Designing a minibinder for a Flavobacteriaceae protein

The target is a carboxypeptidase regulatory-like domain-containing protein from Flavobacteriaceae.

Target sequence: MMKKLILLLCLALVSCDFNDGSNDDDLVCTAQFVYGLVVTVKDASTGEDLEGVTITAIDGEYEETLMESGPGPVVYLGAGERPGNYTLTIQKEGFQTIVSTFINVTADVCHVVPQELSFNLQPN

Starting binder, the first parent sequence: PPPEYYYVKYRPAEREVRSMPREEKRRALRELIEELAQIIREDPEPPPSVIEYYEYFVRELEELQ

Co-folded model of the target and the binder:
């Protein structure tokens, strides 16, 4: 009787205590929003960063277009706080299309871990 | 605002400013810098995108002078 109740009560208390693992992890996760895909695209012939690139990220049935961002040298951002196994299709008028291999975006306890990638597009 | 808000808002302005004649560019940069400075004054933890665009437009204005 009491042994089973005490055991259940101890497990509940231990679970609550261990679920507050904030002491170990610096569990003040930042409110920062982290992009899992951080992509640069260059013209293979000039080495210049390319603006106006369409980058489509696919993870099974999930699809998004990466956001062209600045300031200054252009970067393409996506998979915001979304882990997944992505392929990228990288397209621009006047260039040969690239389809990437799988890109695994993982998360730690707080945020996705950014995957920084660079692609060179070949002019037609 | 959503995390992409300031990147979406300021990327077109960055492109537009880049193509302006020098006098228009200077005026536009001053306006953008003041707008971003106000956001920084009002937010104890401004988003990285705000800081990044503020510093970028300040550098662009310095290069015009």
């Amino acid at each position: 009787m009491m042994k089973k109740l005490i055991l259940l009560l101890c497990l509940a208390l231990v679970s609550c205590d261990f679920n507050d693992g904030s002491n170990d992890d610096d569990l003040v996760c930042t409110a920062q929003f982290v992009y899992g895909l951080v992509v640069t695209v260059k013209d293979a012939s000039t080495g210049e960063d390319l603006e106006g690139v369409t980058i489509t990220a696919i993870d099974g049935e999930y699809e998004e277009t990466l956001m062209e961002s600045g300031p200054g040298p252009v970067v393409y951002l996506g998979a915001g706080e979304r882990p997944g196994n992505y392929t990228l299709t990288i397209q621009k008028e006047g260039f040969q299309t690239i389809v990437s291999t799988f890109i695994n975006v993982t998360a730690d306890v707080c945020h996705v871990v950014p995957q920084e990638l660079s692609f060179n597009l070949q002019p037609n | 605002p959503p995390p992409e808000y300031y990147y979406v808002k300021y990327r077109p302005a960055e492109r537009e400013v880049r193509s302006m004649p020098r006098e228009e560019k200077r005026r536009a940069l001053r306006e953008l810098i003041e707008e971003l400075a106000q956001i920084i004054r009002e937010d104890p933890e401004p988003p990285p995108s705000v800081i990044e665009y503020y510093e970028y437009f300040v550098r662009e204005l310095e290069e015009l002078q």

Every structure and effect described here comes from computing and comparing predicted complexes, and none is measured.

Q: If the binder's Arg11 changes to Ala and Arg15 to Thr, is it predicted to lose grip on the target?

A: Yes, its modelled grip loosens greatly. In the parent sequence, both of these helix 1 arginines form salt bridges with the target's Glu51 and Glu68, and Arg11 also hydrogen-bonds to the backbone of target Gly72. The variant cannot be placed reliably. Losing charge and reach beside an acidic patch is a plausible cause, and both changes are dropped.

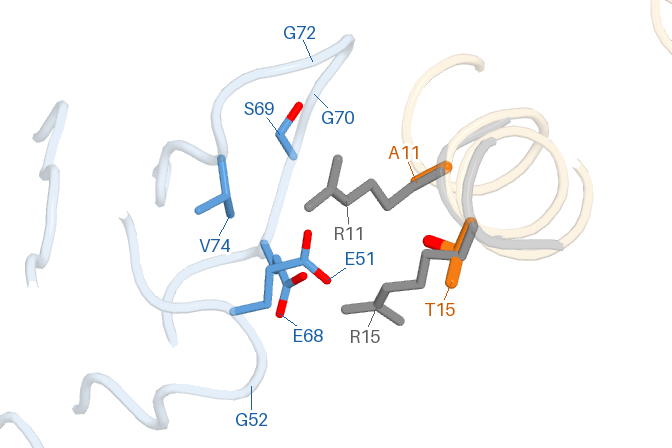
Arg11 to Ala and Arg15 to Thr are overlaid on the parent pose near target Glu51 and Glu68, with old side chains gray, new ones orange and target residues blue. Here and below, any dashes link polar atoms that lie close in one sampled model; a bond that most other predictions lack is treated as absent in the text.

Q: How does predicted binding shift if the binder takes on Tyr7 to Leu and Arg11 to Ser?

A: It likely weakens sharply. Tyr7, on helix 1, normally lies against the target's strand residues Met67, Ser69 and Leu77, while Arg11 reaches the neighbouring glutamates. No dependable arrangement emerges. Serine may be too short for position 11, though the trial cannot separate the two changes.

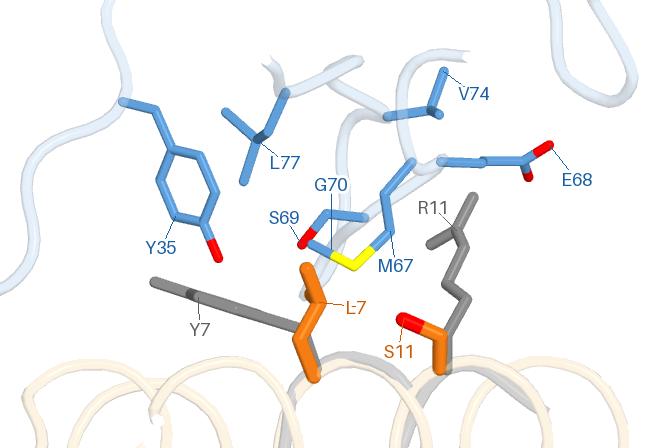
Tyr7 to Leu and Arg11 to Ser are overlaid on the parent pose near target Met67 and Glu68.

Q: With Glu4 to Tyr and Tyr53 to Ala, is binding expected to be weaker than for the parent sequence, or stronger?

A: Much weaker, the prediction says. Binder Glu4 on helix 1 touches target Met67, and binder Tyr53 on helix 3 covers target Gly70 and Pro71. Alanine presumably leaves that loop uncovered, but the variant's placement is uncertain and either change could be responsible.

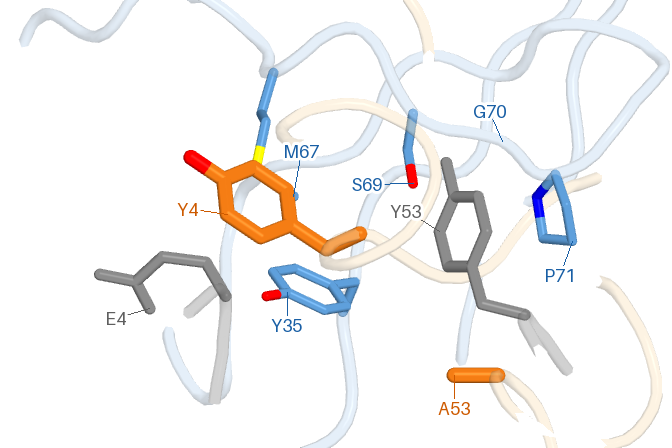
Glu4 to Tyr and Tyr53 to Ala are overlaid on the parent pose near target Met67 and Pro71.

Q: Does changing Pro3 to Tyr and Glu52 to Gln raise, lower or preserve predicted binding?

A: It lowers it. The binder's loop residue Pro3 rests on target Phe33, and its Glu52, on helix 3, rests on target Pro71. The changes remove a backbone constraint and a negative charge, but the modelled complex is too uncertain to show which matters.

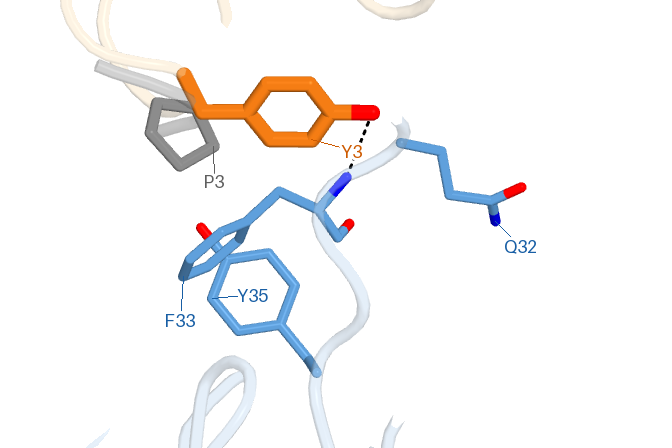
Pro3 to Tyr is shown beside target Gln32, Phe33 and Tyr35.

Q: If Tyr7 alone changes to Ser, is the binder expected to lose grip?

A: No, its computed grip stays about the same. The ring's packing against target Met67, Ser69 and Leu77 gives way to a hydrogen bond between the backbones of Ser7 and target Gly70. Binder Glu4 trades target Met67 for Tyr35 and Leu77, while binder Arg11 loses target Gly70 and Gly72. Gains and losses seem to cancel, and the parent sequence stays.

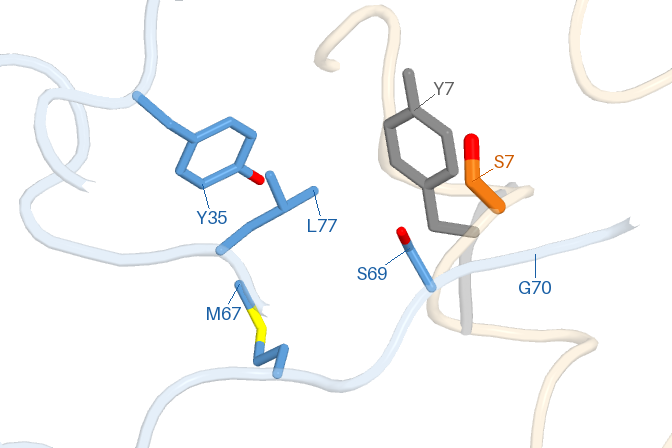
Tyr7 to Ser is shown beside target Met67, Ser69, Gly70 and Leu77.

Q: How does predicted binding shift with Glu52 to His?

A: It likely weakens greatly, leaving no credible docking. This lone change shows that position 52 is sensitive. Glutamate's shape or charge may matter, although its simple contact with target Pro71 does not explain so large a loss.

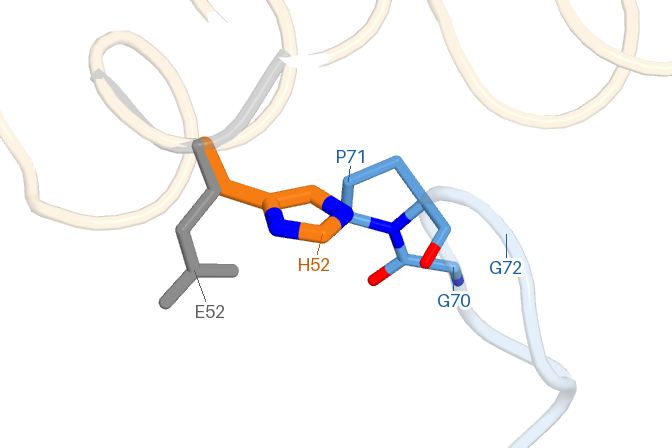
Glu52 to His is overlaid on the parent pose near target Pro71.

Q: Is a variant with Val8 to Leu and Glu14 to Val predicted to bind more weakly than the parent sequence, or more strongly?

A: More weakly, most likely. On helix 1, Val8 touches target Met67, while Glu14 lies against target Pro71 and hydrogen-bonds to the Gly72 backbone. Valine's side chain cannot hydrogen-bond and suits helices less well, which may contribute, but the new contacts cannot be trusted.

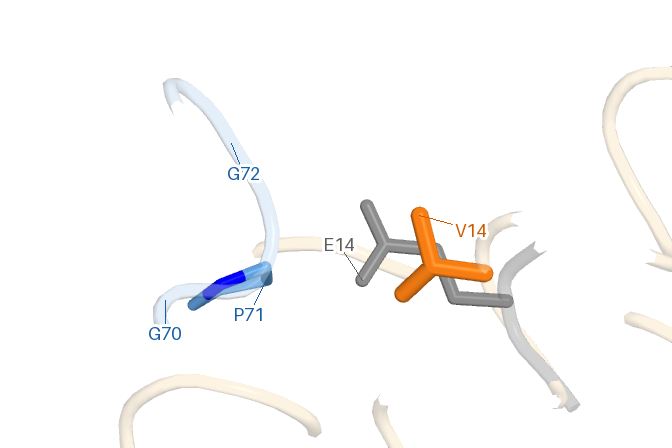
Glu14 to Val is shown beside target Gly70, Pro71 and Gly72.

Q: Does changing Val8 to Lys and Arg11 to Tyr raise, lower or preserve predicted binding?

A: It raises it greatly. Lys8 keeps the contact with target Met67. Tyr11 gives up arginine's salt bridges, instead hydrogen-bonding to target Glu68 and lying along Glu68, Ser69 and Gly70. Elsewhere, binder Tyr7 gains target Tyr35, binder Arg18 bonds to the target's Gly72 backbone, and binder Arg15 loses its bridge to target Glu68.

A flat ring with a polar tip may suit this stretch, where small side chains leave the backbone accessible, while lysine preserves the binder's net charge. Neither change is tested alone, and both enter the parent sequence.

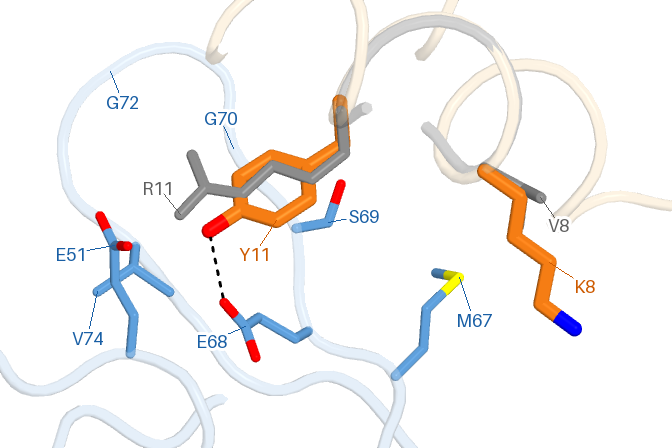
Val8 to Lys and Arg11 to Tyr are shown beside target Met67, Glu68, Ser69 and Gly70.

Q: If Glu4 and Glu52 both change to Tyr, is the binder predicted to lose grip?

A: Yes, its modelled grip loosens severely. The glutamates touch target Met67 and Pro71 respectively, and their replacement leaves no reliable fit. Added bulk or lost negative charge could be the cause at either site.

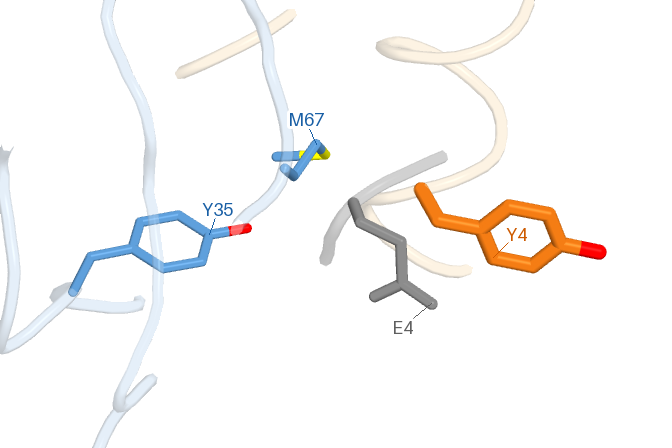
Glu4 to Tyr is overlaid on the parent pose near target Tyr35 and Met67.

Q: How does predicted binding shift with Pro3 to Leu and Tyr7 to Ser?

A: It likely weakens a great deal. Leu3 keeps target Phe33 and adds Gln32, but Ser7 only grazes target Met67 and Ser69, abandoning Tyr35 and Leu77. Binder Glu4 and Arg18 also lose their contacts with target Met67 and Gly72, respectively. Since Ser7 is tolerated in the starting binder, the loss may reflect Leu3, the pairing or the altered parent sequence.

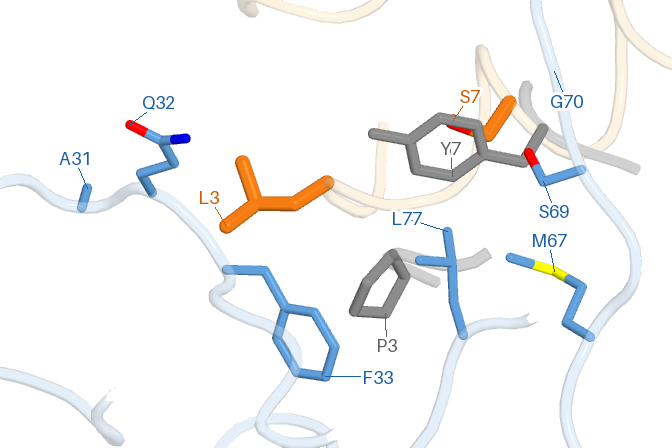
Pro3 to Leu and Tyr7 to Ser are shown beside target Gln32, Phe33 and Met67.

Q: Is the Tyr56 to Met variant expected to bind more weakly than the parent sequence, or more strongly?

A: Far more weakly, by prediction. Tyr56, on helix 3, sits against target Pro71 and Gly72, and the variant finds no convincing position. Aromatic rings stack well on proline, so a flexible methionine probably lacks the broad face this loop favors.

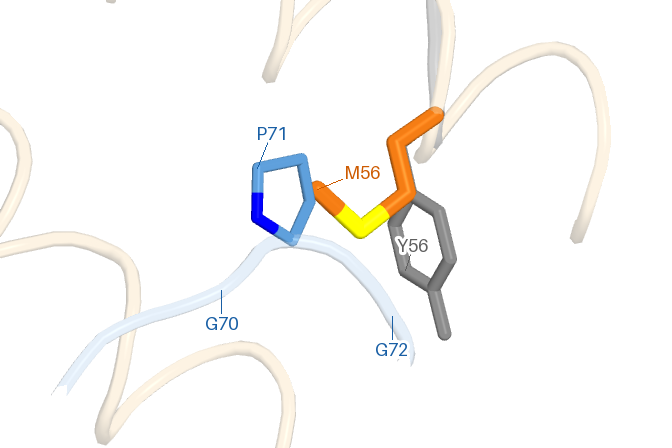
Tyr56 to Met is overlaid on the parent pose near target Pro71 and Gly72.

Q: Does changing Glu52 to Tyr and Tyr53 to Ile raise, lower or preserve predicted binding?

A: It lowers it sharply. Both original residues touch target Pro71, and in this parent sequence Tyr53 also hydrogen-bonds to the target's Gly70 backbone. Isoleucine offers neither ring nor hydroxyl, but the new geometry is unresolved and losing Glu52 could be enough.

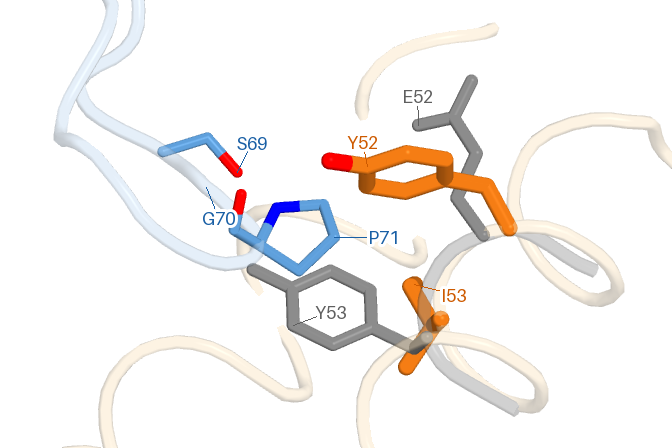
Glu52 to Tyr and Tyr53 to Ile are overlaid on the parent pose near target Gly70 and Pro71.

Q: If Tyr11 changes to Ser and Glu14 to Ala, is the binder expected to lose grip?

A: Yes, its computed grip becomes much looser. The original side chains hydrogen-bond to target Glu68 and the Gly72 backbone, respectively. The shorter replacements probably reach neither, though there is no trustworthy complex to confirm it.

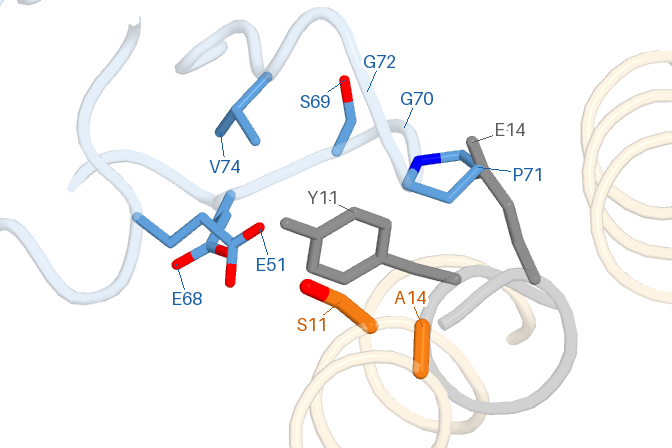
Tyr11 to Ser and Glu14 to Ala are shown beside target Glu68, Pro71 and Gly72.

Q: How does predicted binding shift with Tyr11 to Met and Tyr53 to Ser?

A: It likely weakens drastically. These tyrosines meet target Gly70 from different helices, and each supplies a hydrogen bond to the interface. Without them the binder's placement is doubtful, perhaps because the target loop loses two supports at once.

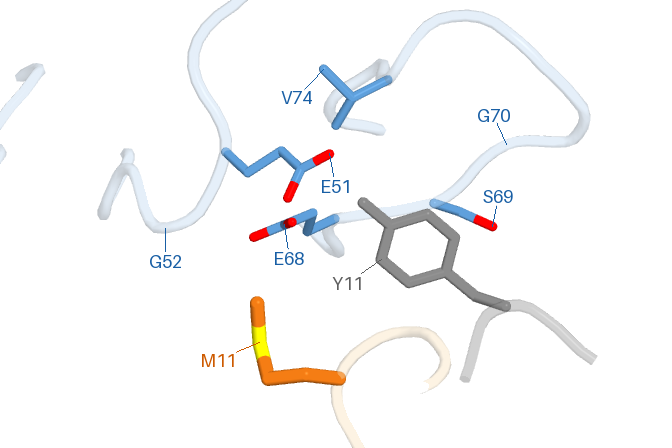
Tyr11 to Met is overlaid on the parent pose near target Glu68, Ser69 and Gly70.

Q: Is the Arg15 to Lys variant predicted to bind more weakly than the parent sequence, or more strongly?

A: More strongly, most likely. Lys15 keeps the salt bridge to target Glu51 without arginine's additional packing there, and binder Arg18 loses its bond to the target's Gly72 backbone. These contacts do not explain the gain, though lysine's smaller charged tip may fit more easily. Lys15 joins the parent sequence.

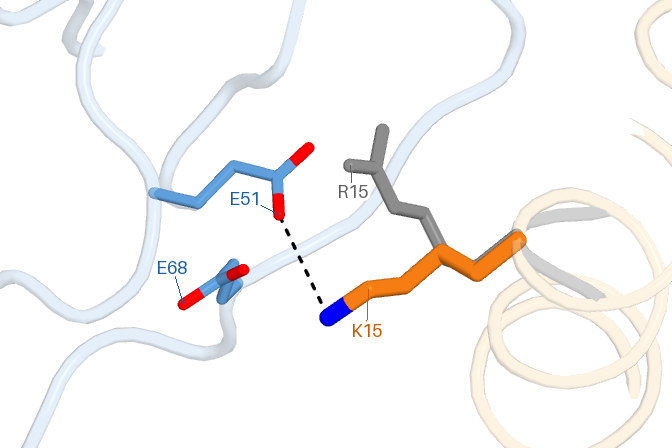
Arg15 to Lys is shown beside target Glu51 and Glu68.

Q: Does changing Glu14 to Asp and Lys15 to Arg raise, lower or preserve predicted binding?

A: It lowers it. Asp14, one carbon shorter, loses target Pro71 and only brushes Gly72, while Arg15 still bridges to target Glu51. Binder Tyr11 slips off target Gly70, and binder Arg18 swaps its bridge to target Glu51 for a bond to the Gly72 backbone. Shorter reach at position 14 may hurt, but undoing the previous gain could also account for the result.

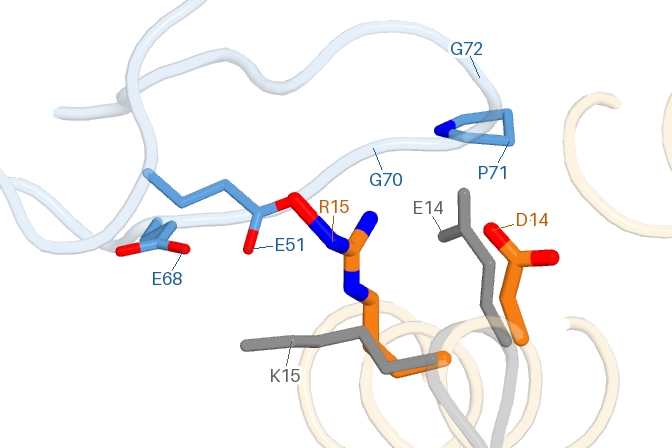
Glu14 to Asp and Lys15 to Arg are shown beside target Glu51, Pro71 and Gly72.

Q: If Tyr7 changes to Arg and Pro48 to Ile, is the binder predicted to lose grip?

A: No, its modelled grip tightens. Arg7 gives up target Tyr35 and Ser69 but keeps Met67 and Leu77 and adds a hydrogen bond to the Gly70 backbone. On helix 3, Pro48's packing against target Gln32 becomes a hydrogen bond from the Ile48 backbone, and the backbone of binder Pro46 also bonds to that glutamine.

Replacing proline frees a backbone NH, while arginine combines a greasy stem with a polar tip. Either could underlie the gain, and both are carried forward.

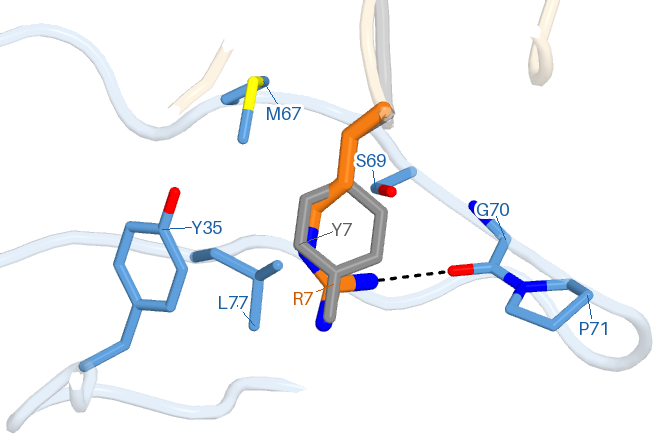
Tyr7 to Arg is shown beside target Met67, Gly70 and Leu77.

Q: How does predicted binding shift with Glu45 to Asp and Glu52 to Val?

A: It likely weakens greatly, with no dependable docking. The binder's loop residue Glu45 only skims target Thr30, Ala31 and Gln32. Suspicion therefore falls on the sensitive position 52, beside target Pro71, though this trial does not isolate it.

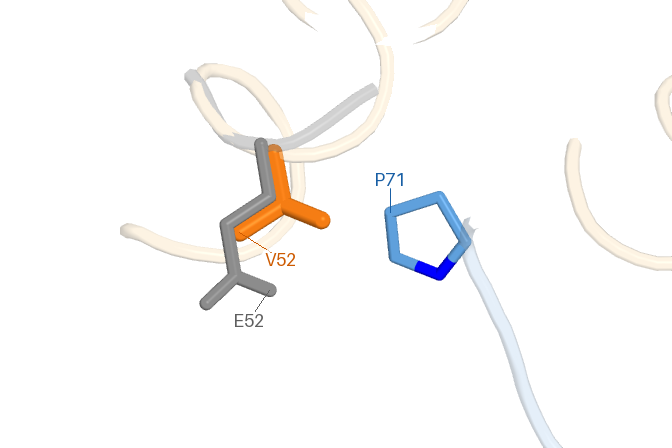
Glu52 to Val is overlaid on the parent pose near target Pro71.

Q: With Glu4 to Tyr and Arg7 to Tyr, is binding expected to be weaker than for the parent sequence, or stronger?

A: Much weaker, according to the prediction. Both tyrosines lie against target Tyr35, Met67 and Leu77, with Tyr7 also reaching Ser69, and binder Glu45 gains packing and a hydrogen bond at target Ala31. However, Arg7's bond to target Gly70 disappears. That loss, or crowding between the rings, may outweigh the extra contact. Neither change is kept.

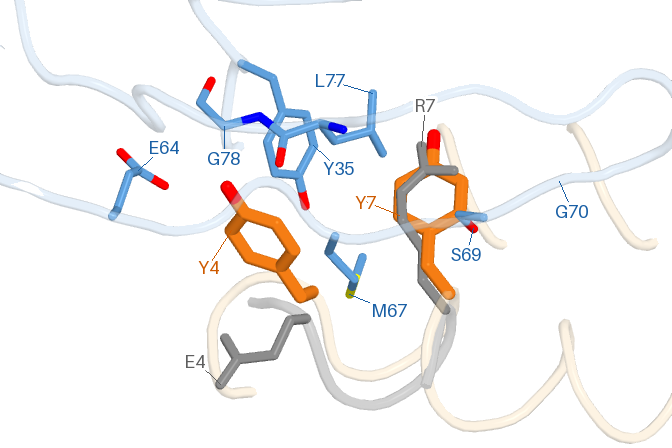
Glu4 to Tyr and Arg7 to Tyr are shown beside target Tyr35, Met67, Gly70 and Leu77.

The best design overall carries Tyr7 to Arg, Val8 to Lys, Arg11 to Tyr, Arg15 to Lys and Pro48 to Ile. Its interface is modelled with confidence, and it is predicted to bind far better than the start.

Final sequence: PPPEYYRKKYYPAEKEVRSMPREEKRRALRELIEELAQIIREDPEPPISVIEYYEYFVRELEELQ

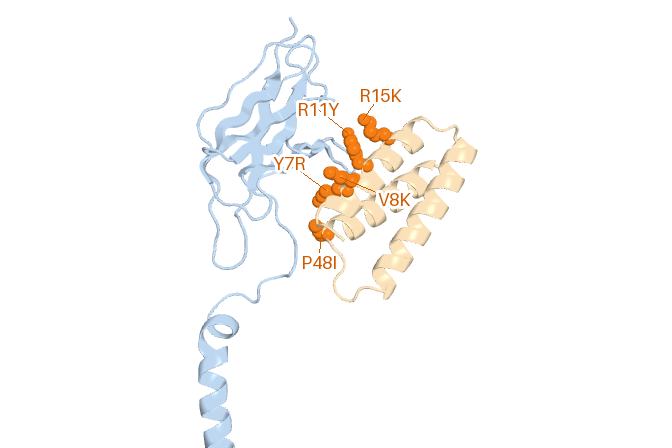
The final complex shows the target in pale blue and the binder in pale orange, with changed side chains as orange spheres.

The predictions favor a binder that surrounds the target's Gly70, Pro71 and Gly72 loop, using tyrosines at binder positions 11, 53 and 56 and glutamates at 14 and 52. Lone changes support Glu52 and Tyr56, while evidence for the others comes from pairs. Facing target Glu51 and Glu68, they favor positive charge: binder Lys15, preferred over arginine, bridges to both in the final complex, and binder Arg18 bridges to Glu51.

Around target Met67, the favored design places Glu4, Arg7 and Lys8, long side chains with polar ends. Its Pro3 meets target Phe33, and its backbone at 46 and 48 hydrogen-bonds to target Gln32. The predictions discourage replacing Glu52, removing the rings around the loop, and the tested pairs that shorten position 14 or put tyrosine at 4, even where the added bulk touches more of the target.